Biochemist: A phenylalanine on a loop marks one side of this site, which also holds a cluster of aspartates. The target is an SMI1/KNR4 family protein from Ruminococcus: MKGWIQNMDLYDSGQKLTKDIIKRFENILGLSFPDDYKEFMMKNNGGTPEEDLAYGFIDVVTNKTNDSDLRELFVFYEDEENDNFDDIMRIYKSMVNEKLIPPFFFPIGDDSGGDPLCMNLSQEEYGSIWFCDHELENSETGYLAASKIANSFTEFLNLLYEMTFDGDEDD

The starting design is a 68-residue minibinder: MPLTPEEEVEELWDKARGNAMSLFIFVAELKREQKELNERGEADYTDEDLERIEELARERREENRRKR

A model of the two together, with the target as the first chain:
């Protein structure tokens, strides 16, 4: 089943966000978030899906179809002194500081393996969603190898499907 | 006395509180810091130790990967 855009059940969501709160984060970062992501985050400030959700993409390294899961969407916290590991601001600042992603890649979540799920905020690819491989680098840039999943956050949500473990359940 | 690679990964995993992406970030930070220390002859870990740490962290993330 696809179409999680309207009714994704999330737990451990953060504080309520308003447009003014999000605008302050945009100003701090010097970034501009797409309206669909902002509207989603105002309804649900991050969190962990109750369902086991997956998505497919063409892997830039192998040029073949690959799949991954959505473990969580990261959370905006207004308290800079928080110690939460899903703090989207801390994650972004760390990843840019360690030169893992360019400054226009915004980590919105991850998979179970610790692979960042990033939103591209450059003019060229604005709002697109990318799978970043935590183990492989793009040899030309030195950043994590990134494979495009979707052209927007809305499209990404529509691509999600619930995993099943029929067949080889324990392999 | 510096930790073994195994002990280092366990400490980083505890610090990450079971979060695979946090572990990945902490290992990246460790590698950068050790490279800087190595330039001054002060590194605690050899290149072989760092490769072992990366391998162990990868195994920990894969064990944690998507549990039904």
């Amino acid at each position: 089943m696809k179409g999680w855009i309207q009714n994704m059940d999330l737990y451990d969501s953060g504080q309520k966000l308003t447009k003014d709160i999000i605008k302050r984060f945009e100003n701090i970062l010097g970034l501009s978030f797409p309206d669909d992501y902002k509207e989603f985050m105002m309804k649900n400030n991050g969190g962990t899906p109750e369902e086991d959700l997956a998505y497919g993409f063409i892997d830039v390294v192998t040029n073949k179809t690959n799949d991954s899961d959505l473990r969580e969407l990261f959370v905006f916290y207004e308290d800079e002194e928080n110690d939460n590991f899903d703090d989207i601001m801390r994650i972004y600042k760390s990843m840019v500081n360690e030169k893992l992603i360019p400054p226009f890649f915004f980590p919105i979540g991850d998979d179970s393996g610790g692979d960042p799920l990033c939103m591209n905020l450059s003019q060229e690819e604005y709002g697109s969603i990318w799978f970043c491989d935590h183990e492989l680098e793009n040899s030309e840039t030195g950043y994590l190898a990134a494979s495009k999943i979707a052209n927007s956050f809305t499209e990404f949500l529509n691509l999600l499907y619930e995993m099943t473990f029929d067949g080889d359940e324990d392999d | 006395m510096p930790l073994t690679p195994e002990e280092e990964v366990e400490e980083l995993w505890d610090k990450a509180r079971g979060n695979a992406m946090s572990l990945f970030i902490f290992v990246a930070e460790l590698k950068r810091e050790q490279k800087e220390l190595n330039e001054r002859g002060e590194a605690d870990y050899t290149d072989e130790d760092l490769e072992r740490i990366e391998e162990l962290a990868r195994e920990r993330r894969e064990e944690n990967r998507r549990k039904r």

How do they meet?

Structural biologist: Binder Arg17 lies against that phenylalanine, target Phe85. The binder's second helix presents Met21 and Phe24 to a largely nonpolar surface, while arginines in and beyond its third helix face acidic residues. All structures and binding effects here are computed predictions, not laboratory measurements.

Biochemist: Does Ala20→Leu/Glu54→Asp weaken the interaction?

Structural biologist: No, the predicted interaction tightens greatly, and this becomes the parent sequence, the basis for further edits. In the second helix, Leu20 rests on target Gly113, which alanine only grazes. Position 54 has no steady contact either way. Binder Arg61 also gains bonds to target Asp115 and the Gly113 backbone, but neither edit can take sole credit.

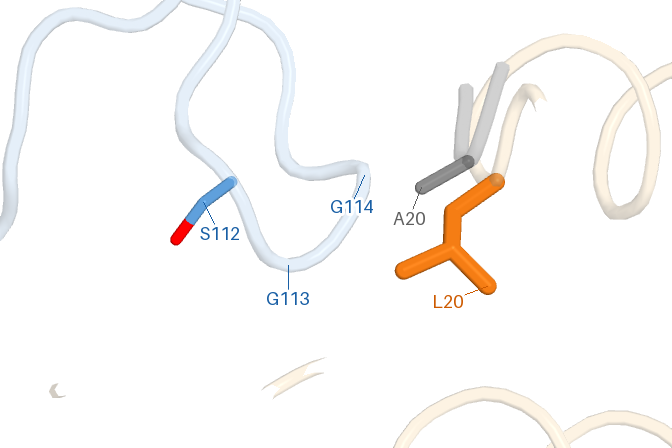
Ala20→Leu beside target Ser112, Gly113 and Gly114, with the old side chain gray, the new one orange and target residues blue. Each close-up shows one of several predicted models, with close polar atoms joined by dashes; some don't hold up in repeat predictions, and the text doesn't count them.

Biochemist: Does binding survive Ala16→Asn/Asn19→Gly/Arg32→Leu intact?

Structural biologist: No, predicted binding weakens sharply. Leucine cannot keep Arg32's salt bridge to target Glu98, while the old Ala16 and Asn19 only brush the target. With no reliable pose for this design, the cause stays open.

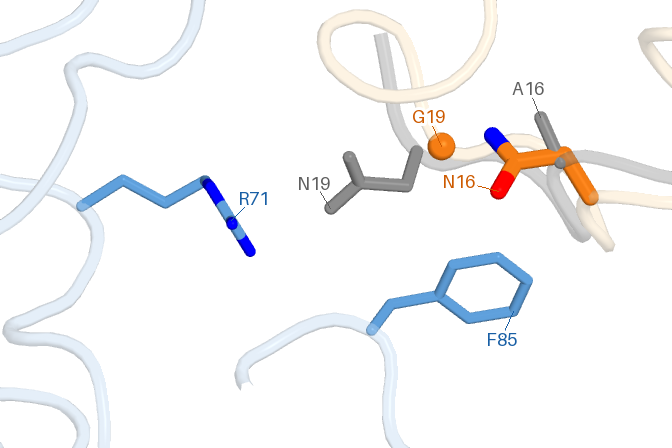
Ala16→Asn/Asn19→Gly laid onto the parent's pose, near target Arg71 and Phe85.

Biochemist: Tell me what Leu20→Ala/Arg32→Ser does to affinity.

Structural biologist: It leaves predicted affinity about the same, so the parent sequence stays. Ala20 still meets target Gly113, and Ser32 replaces the salt bridge to target Glu98 with a hydrogen bond. Neither long side chain seems essential.

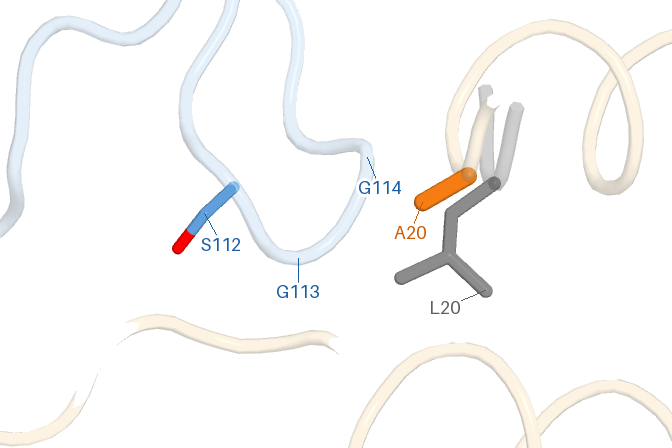
Leu20→Ala beside target Ser112, Gly113 and Gly114.

Biochemist: Is Leu20→Ala/Ser22→Ala/Lys67→Arg predicted to strengthen or weaken binding?

Structural biologist: It is predicted to strengthen it, and all three edits carry forward. Positions 20 and 22 keep their contacts with target Gly113 and Phe85, and Arg67, in the tail, just reaches target Phe165. Binder Phe24 shifts onto target Leu100 and Leu144. Alanine at 22 may suit the helix and the neighboring ring better than serine, though that edit isn't isolated.

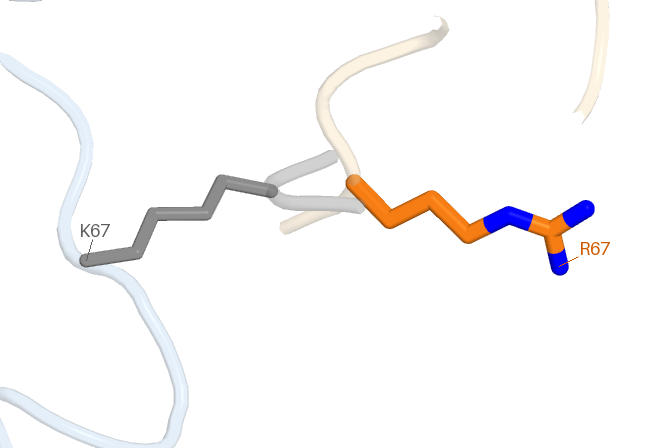
Lys67→Arg, with the old binder laid onto the new pose and no target residue close enough to draw.

Biochemist: Would Met21→Leu make this binder worse or better?

Structural biologist: Better, by prediction, and it joins the parent sequence. Like methionine, leucine sits among target Phe74, Asp110, Gly114 and Pro116. Being less flexible, it may fill that pocket at a smaller entropic cost. Nearby, binder Ile25 gains contact with target Met95, and binder Glu29 hydrogen-bonds to target Ser94.

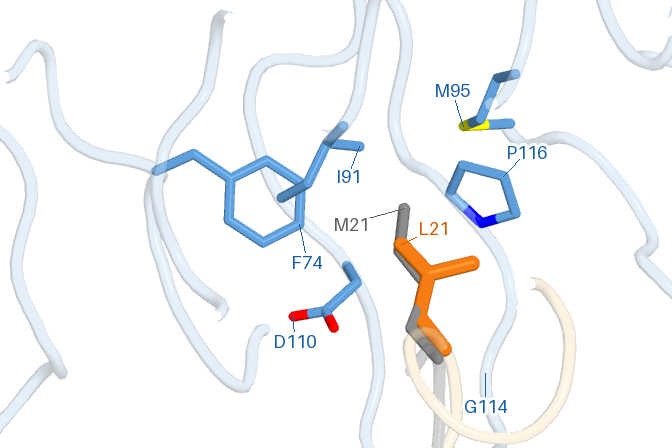
Met21→Leu among target Phe74, Asp110, Gly114 and Pro116.

Biochemist: Does Arg58→Tyr/Arg61→Thr/Arg67→Ser make it bind better?

Structural biologist: No, it is predicted to bind far worse. In the third helix, Tyr58 still touches target Glu135 but loses the salt bridge, and Thr61 gives up the hydrogen bond and packing with target His134. Ser67 loses only glancing contacts. Removing three positive charges probably suits this acidic surface poorly.

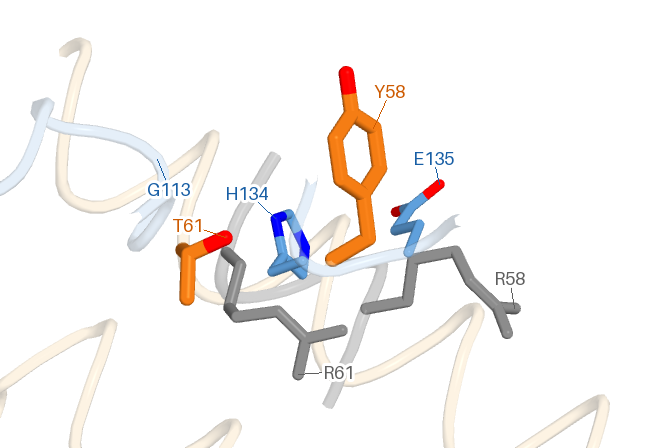
Arg58→Tyr/Arg61→Thr near target Gly113, His134 and Glu135.

Biochemist: Does Leu21→Thr weaken the interaction?

Structural biologist: Yes, the modelled interaction weakens greatly. Threonine hydrogen-bonds to target Asp110 but no longer fits against Phe74, Gly114 or Pro116. The polar bond apparently cannot repay the lost nonpolar packing.

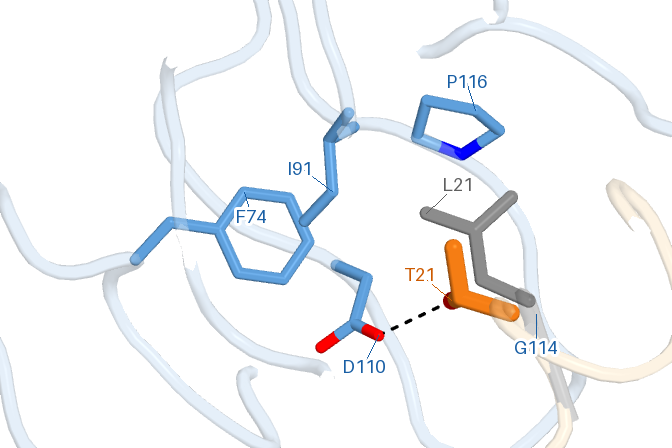
Leu21→Thr among target Phe74, Asp110, Gly114 and Pro116.

Biochemist: Does binding survive Arg65→Glu intact?

Structural biologist: No, predicted binding falls steeply. Arg65, just past the third helix, forms salt bridges with target Asp111 and Asp115. Glutamate loses both and only skims target Gly113, and those aspartates probably repel it.

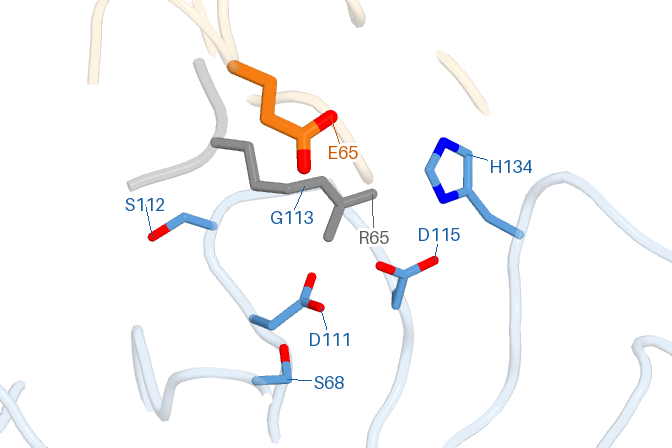
Arg65→Glu near target Asp111, Gly113 and Asp115.

Biochemist: Tell me what Phe24→Val/Arg65→Asn does to affinity.

Structural biologist: It lowers predicted affinity. The smaller Val24 keeps target His134 but loses Leu100 and Leu144. Neutral Asn65 lies against target Ser112, without the salt bridges. Either loss could be responsible.

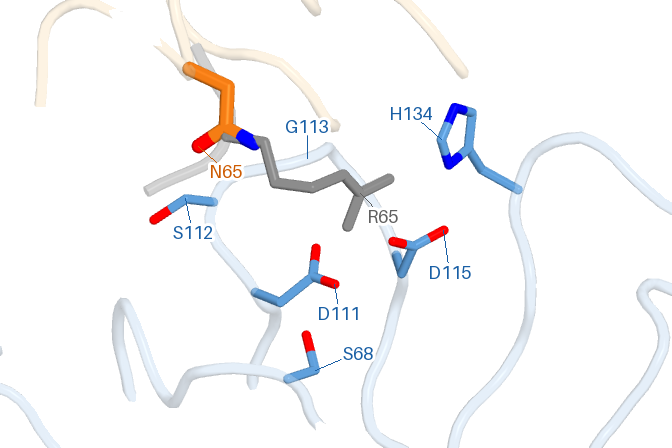
Arg65→Asn near target Asp111, Ser112 and Asp115.

Biochemist: Is Asn19→Gln/Arg65→Leu predicted to strengthen or weaken binding?

Structural biologist: It is predicted to weaken it severely. Loop position 19 makes only faint contact before and after. Leu65 touches target Ser112 and Gly113 but cannot pair with the aspartates, which suggests that packing here is no substitute for charge.

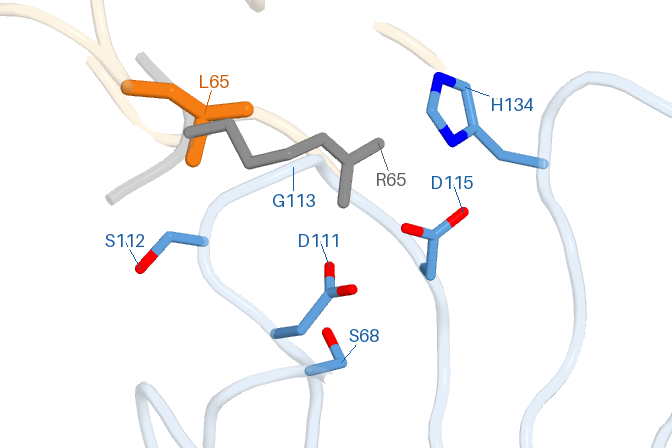
Arg65→Leu near target Asp111, Ser112, Gly113 and Asp115.

Biochemist: Would Lys15→Arg/Arg61→Lys/Arg67→Glu make the binder worse or better?

Structural biologist: Much worse, in the prediction. Position 15 still grazes target Phe85. Lys61 keeps the hydrogen bond to target His134 but loses arginine's packing, and Glu67 has no steady contact where arginine brushes target Asp67 and Asp69. Binder Arg65 also loses its bridge to target Asp111, so the added negative charge may unsettle the tail.

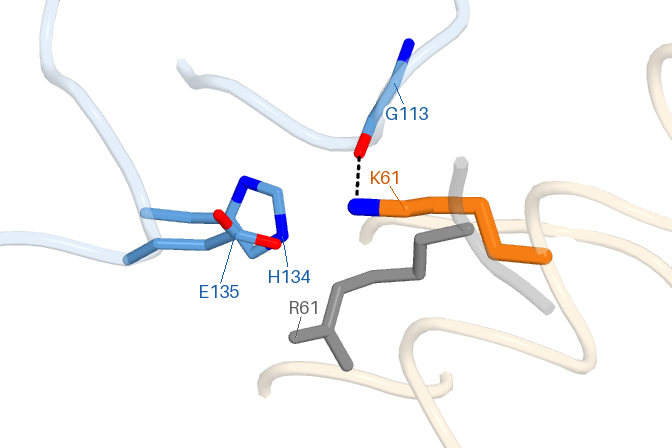
Arg61→Lys near target Gly113, His134 and Glu135.

Biochemist: Does Leu21→Asn/Arg32→Asn/Glu62→Asp improve binding?

Structural biologist: No, predicted binding is far worse, and no trustworthy pose emerges. The edits remove the pocket leucine and the arginine paired with target Glu98, and shorten an acid near target Glu135. A polar residue at 21 is a plausible cause, given the threonine result.

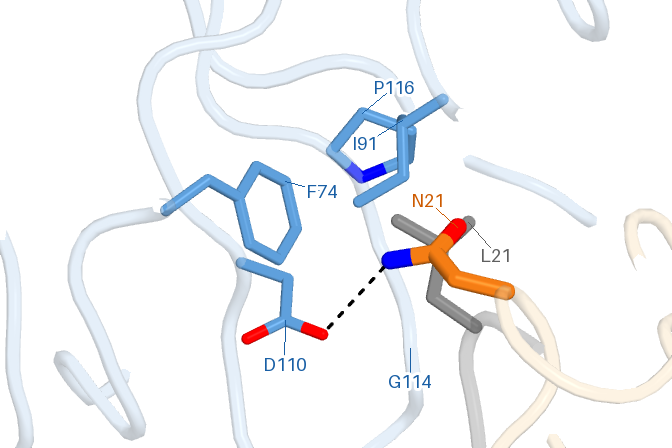
Leu21→Asn with target Phe74, Asp110, Gly114 and Pro116.

Biochemist: Tell me what Ala28→Val/Arg32→Ser does to affinity.

Structural biologist: It raises predicted affinity, and both edits enter the parent sequence. On the second helix, Val28 presses against target Glu98, which alanine hardly reaches, while Ser32 trades the salt bridge for a hydrogen bond. Binder Asn19 gains a hydrogen bond to target Arg71. Valine's added bulk may help, though it isn't tried alone.

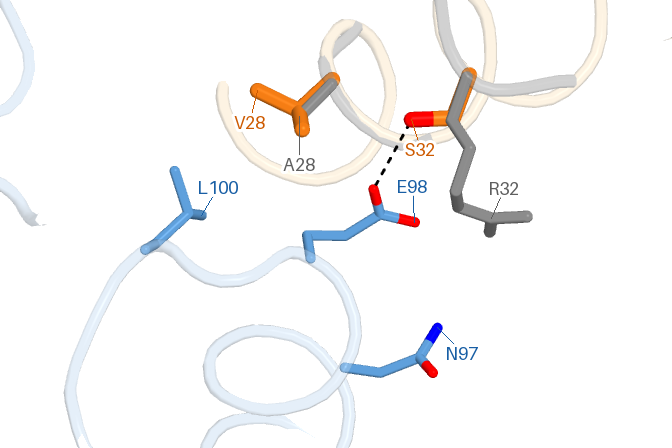
Ala28→Val/Arg32→Ser beside target Asn97, Glu98 and Leu100.

Biochemist: Is Ile25→Thr/Ser32→Leu/Arg66→Asn predicted to strengthen or weaken binding?

Structural biologist: It is predicted to weaken it greatly. Thr25 loses firm contact with target Met95, and Leu32 touches target Glu98 without a hydrogen bond. Asn66 gives up both the salt bridge to target Asp52 and the contacts with Ser112. These losses can't be weighed separately.

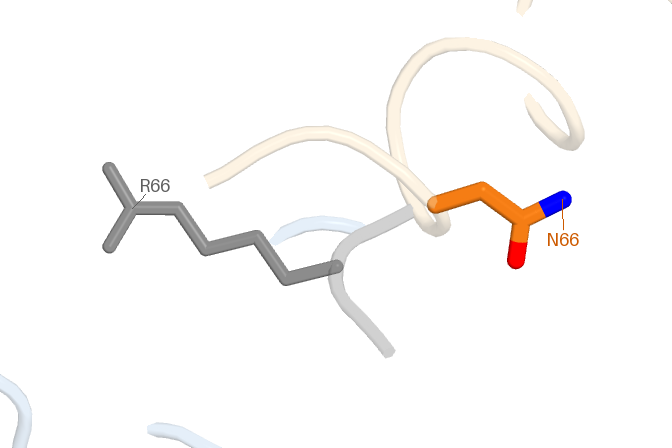
Arg66→Asn, with the old binder laid onto the new pose and no target residue near enough to show.

Biochemist: Would Leu21→Tyr make the binder worse or better?

Structural biologist: Far worse, by prediction. Tyrosine reaches target Arg71, Phe85 and Ile91 and hydrogen-bonds to the target backbone, yet it leaves Pro116, and binder Ile25 comes off target Met95. The ring may be too large to seat the helix well.

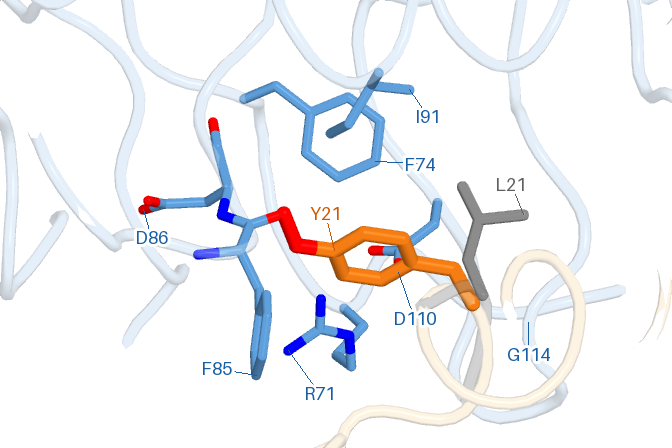
Leu21→Tyr among target Arg71, Phe74, Phe85, Asp86 and Ile91.

Biochemist: Does Lys15→Val/Phe24→His make it bind better?

Structural biologist: No, modelled binding is much worse. In the first helix, Val15 only skims target Phe85, where lysine now rests. His24 keeps target Leu100 but loses His134, which also loses its hydrogen bond from binder Arg61. A smaller, more polar ring probably suits this patch less well.

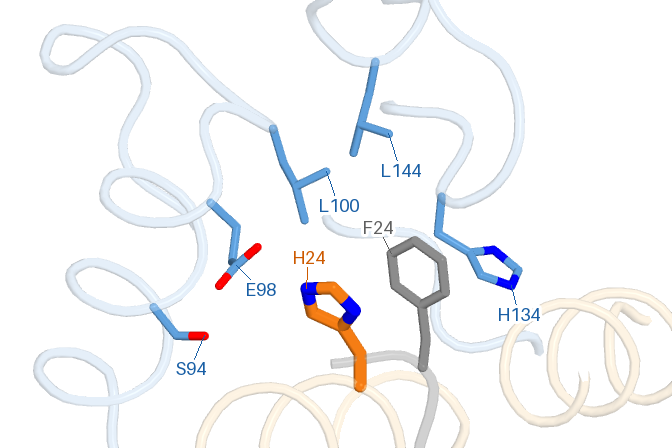
Phe24→His near target Leu100, His134 and Leu144.

Biochemist: Does Phe26→Leu weaken the interaction?

Structural biologist: No, the predicted interaction is essentially unaffected, and the parent sequence keeps Phe26. Either side chain lies against target Phe85 from the second helix, so an aromatic ring seems unnecessary.

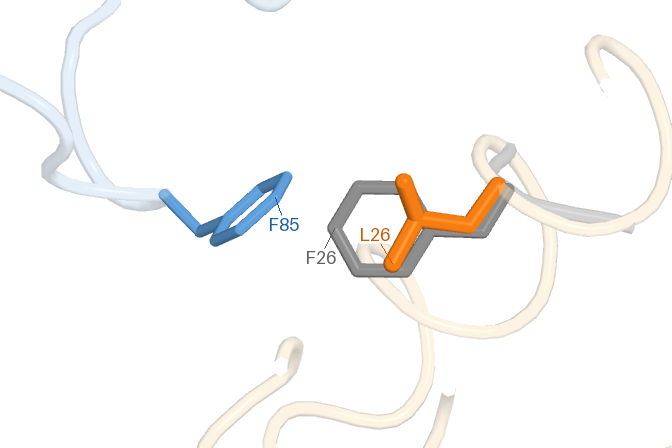
Phe26→Leu beside target Phe85.

Biochemist: Does binding survive Asp14→Asn/Glu29→Gln/Arg40→Lys intact?

Structural biologist: Yes, predicted binding is about the same, and the edits aren't kept. Positions 14 and 40 make no steady contact. Gln29 retains the hydrogen bond to target Ser94 and contact with Glu98, and removing the like charge there brings no evident gain.

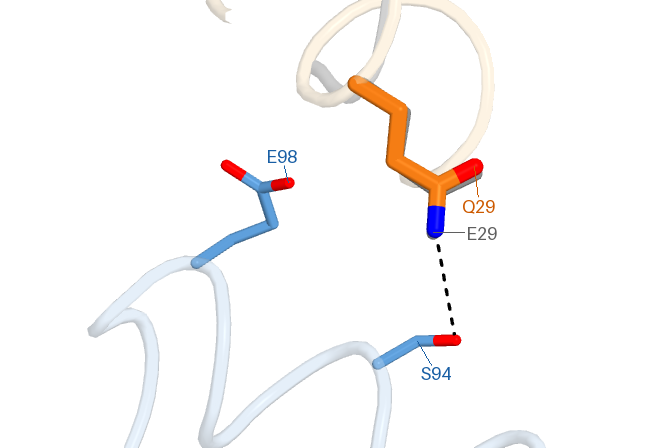
Glu29→Gln beside target Ser94 and Glu98.

Biochemist: Tell me what Lys15→Leu/Gln34→Leu does to affinity.

Structural biologist: It lowers predicted affinity. Leu15 still meets target Phe85, and position 34 has no steady contact either way. Binder Asn19 loses its hydrogen bond to the target Phe85 backbone, but otherwise the contacts explain little.

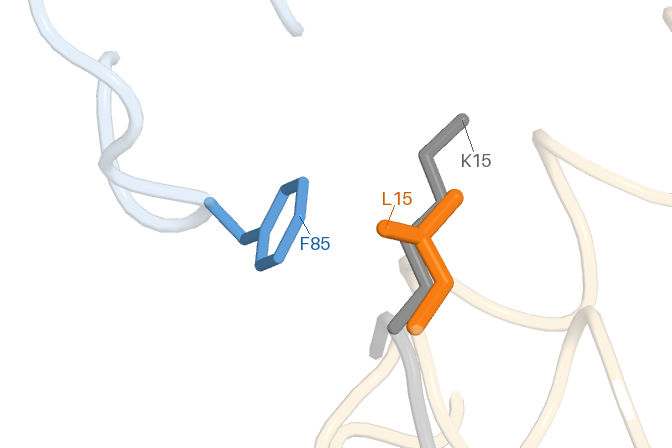
Lys15→Leu beside target Phe85.

Biochemist: Which design comes out best overall?

Structural biologist: The one carrying Met21→Leu/Ser22→Ala/Ala28→Val/Arg32→Ser/Glu54→Asp/Lys67→Arg, which is predicted to bind far better than the start: MPLTPEEEVEELWDKARGNALALFIFVVELKSEQKELNERGEADYTDEDLERIDELARERREENRRRR

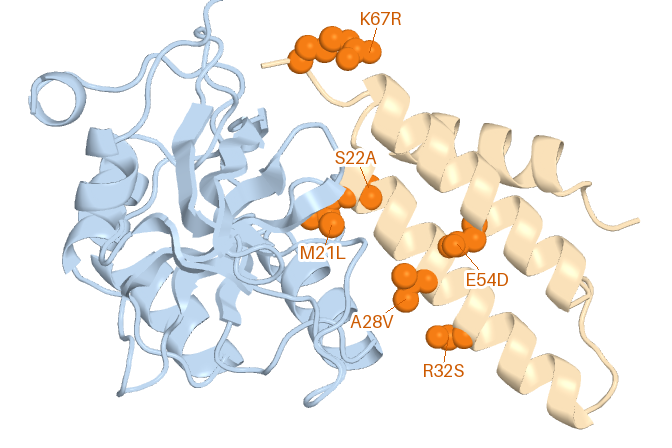
The final complex, with the target pale blue, the binder pale orange and side chains that differ from the start as orange spheres.

Biochemist: What does this target want from a binder?

Structural biologist: The predictions favor a nonpolar face on the second helix, with leucine at 21 in the pocket by target Phe74 and Pro116. Combined edits also point, less directly, to phenylalanine at 24, isoleucine at 25, and valine at 28 with serine at 32 beside target Glu98. Positive charge is favored further along: arginine at 65 for target Asp111 and Asp115, and probably at 58, 61 and 66 for target Glu135, His134 and Asp52. Binder positions 26 and 29 tolerate conservative changes. The predictions argue against small polar residues or bulky tyrosine at 21, shrinking 24, and neutralizing or reversing the charges that face the target's acidic residues.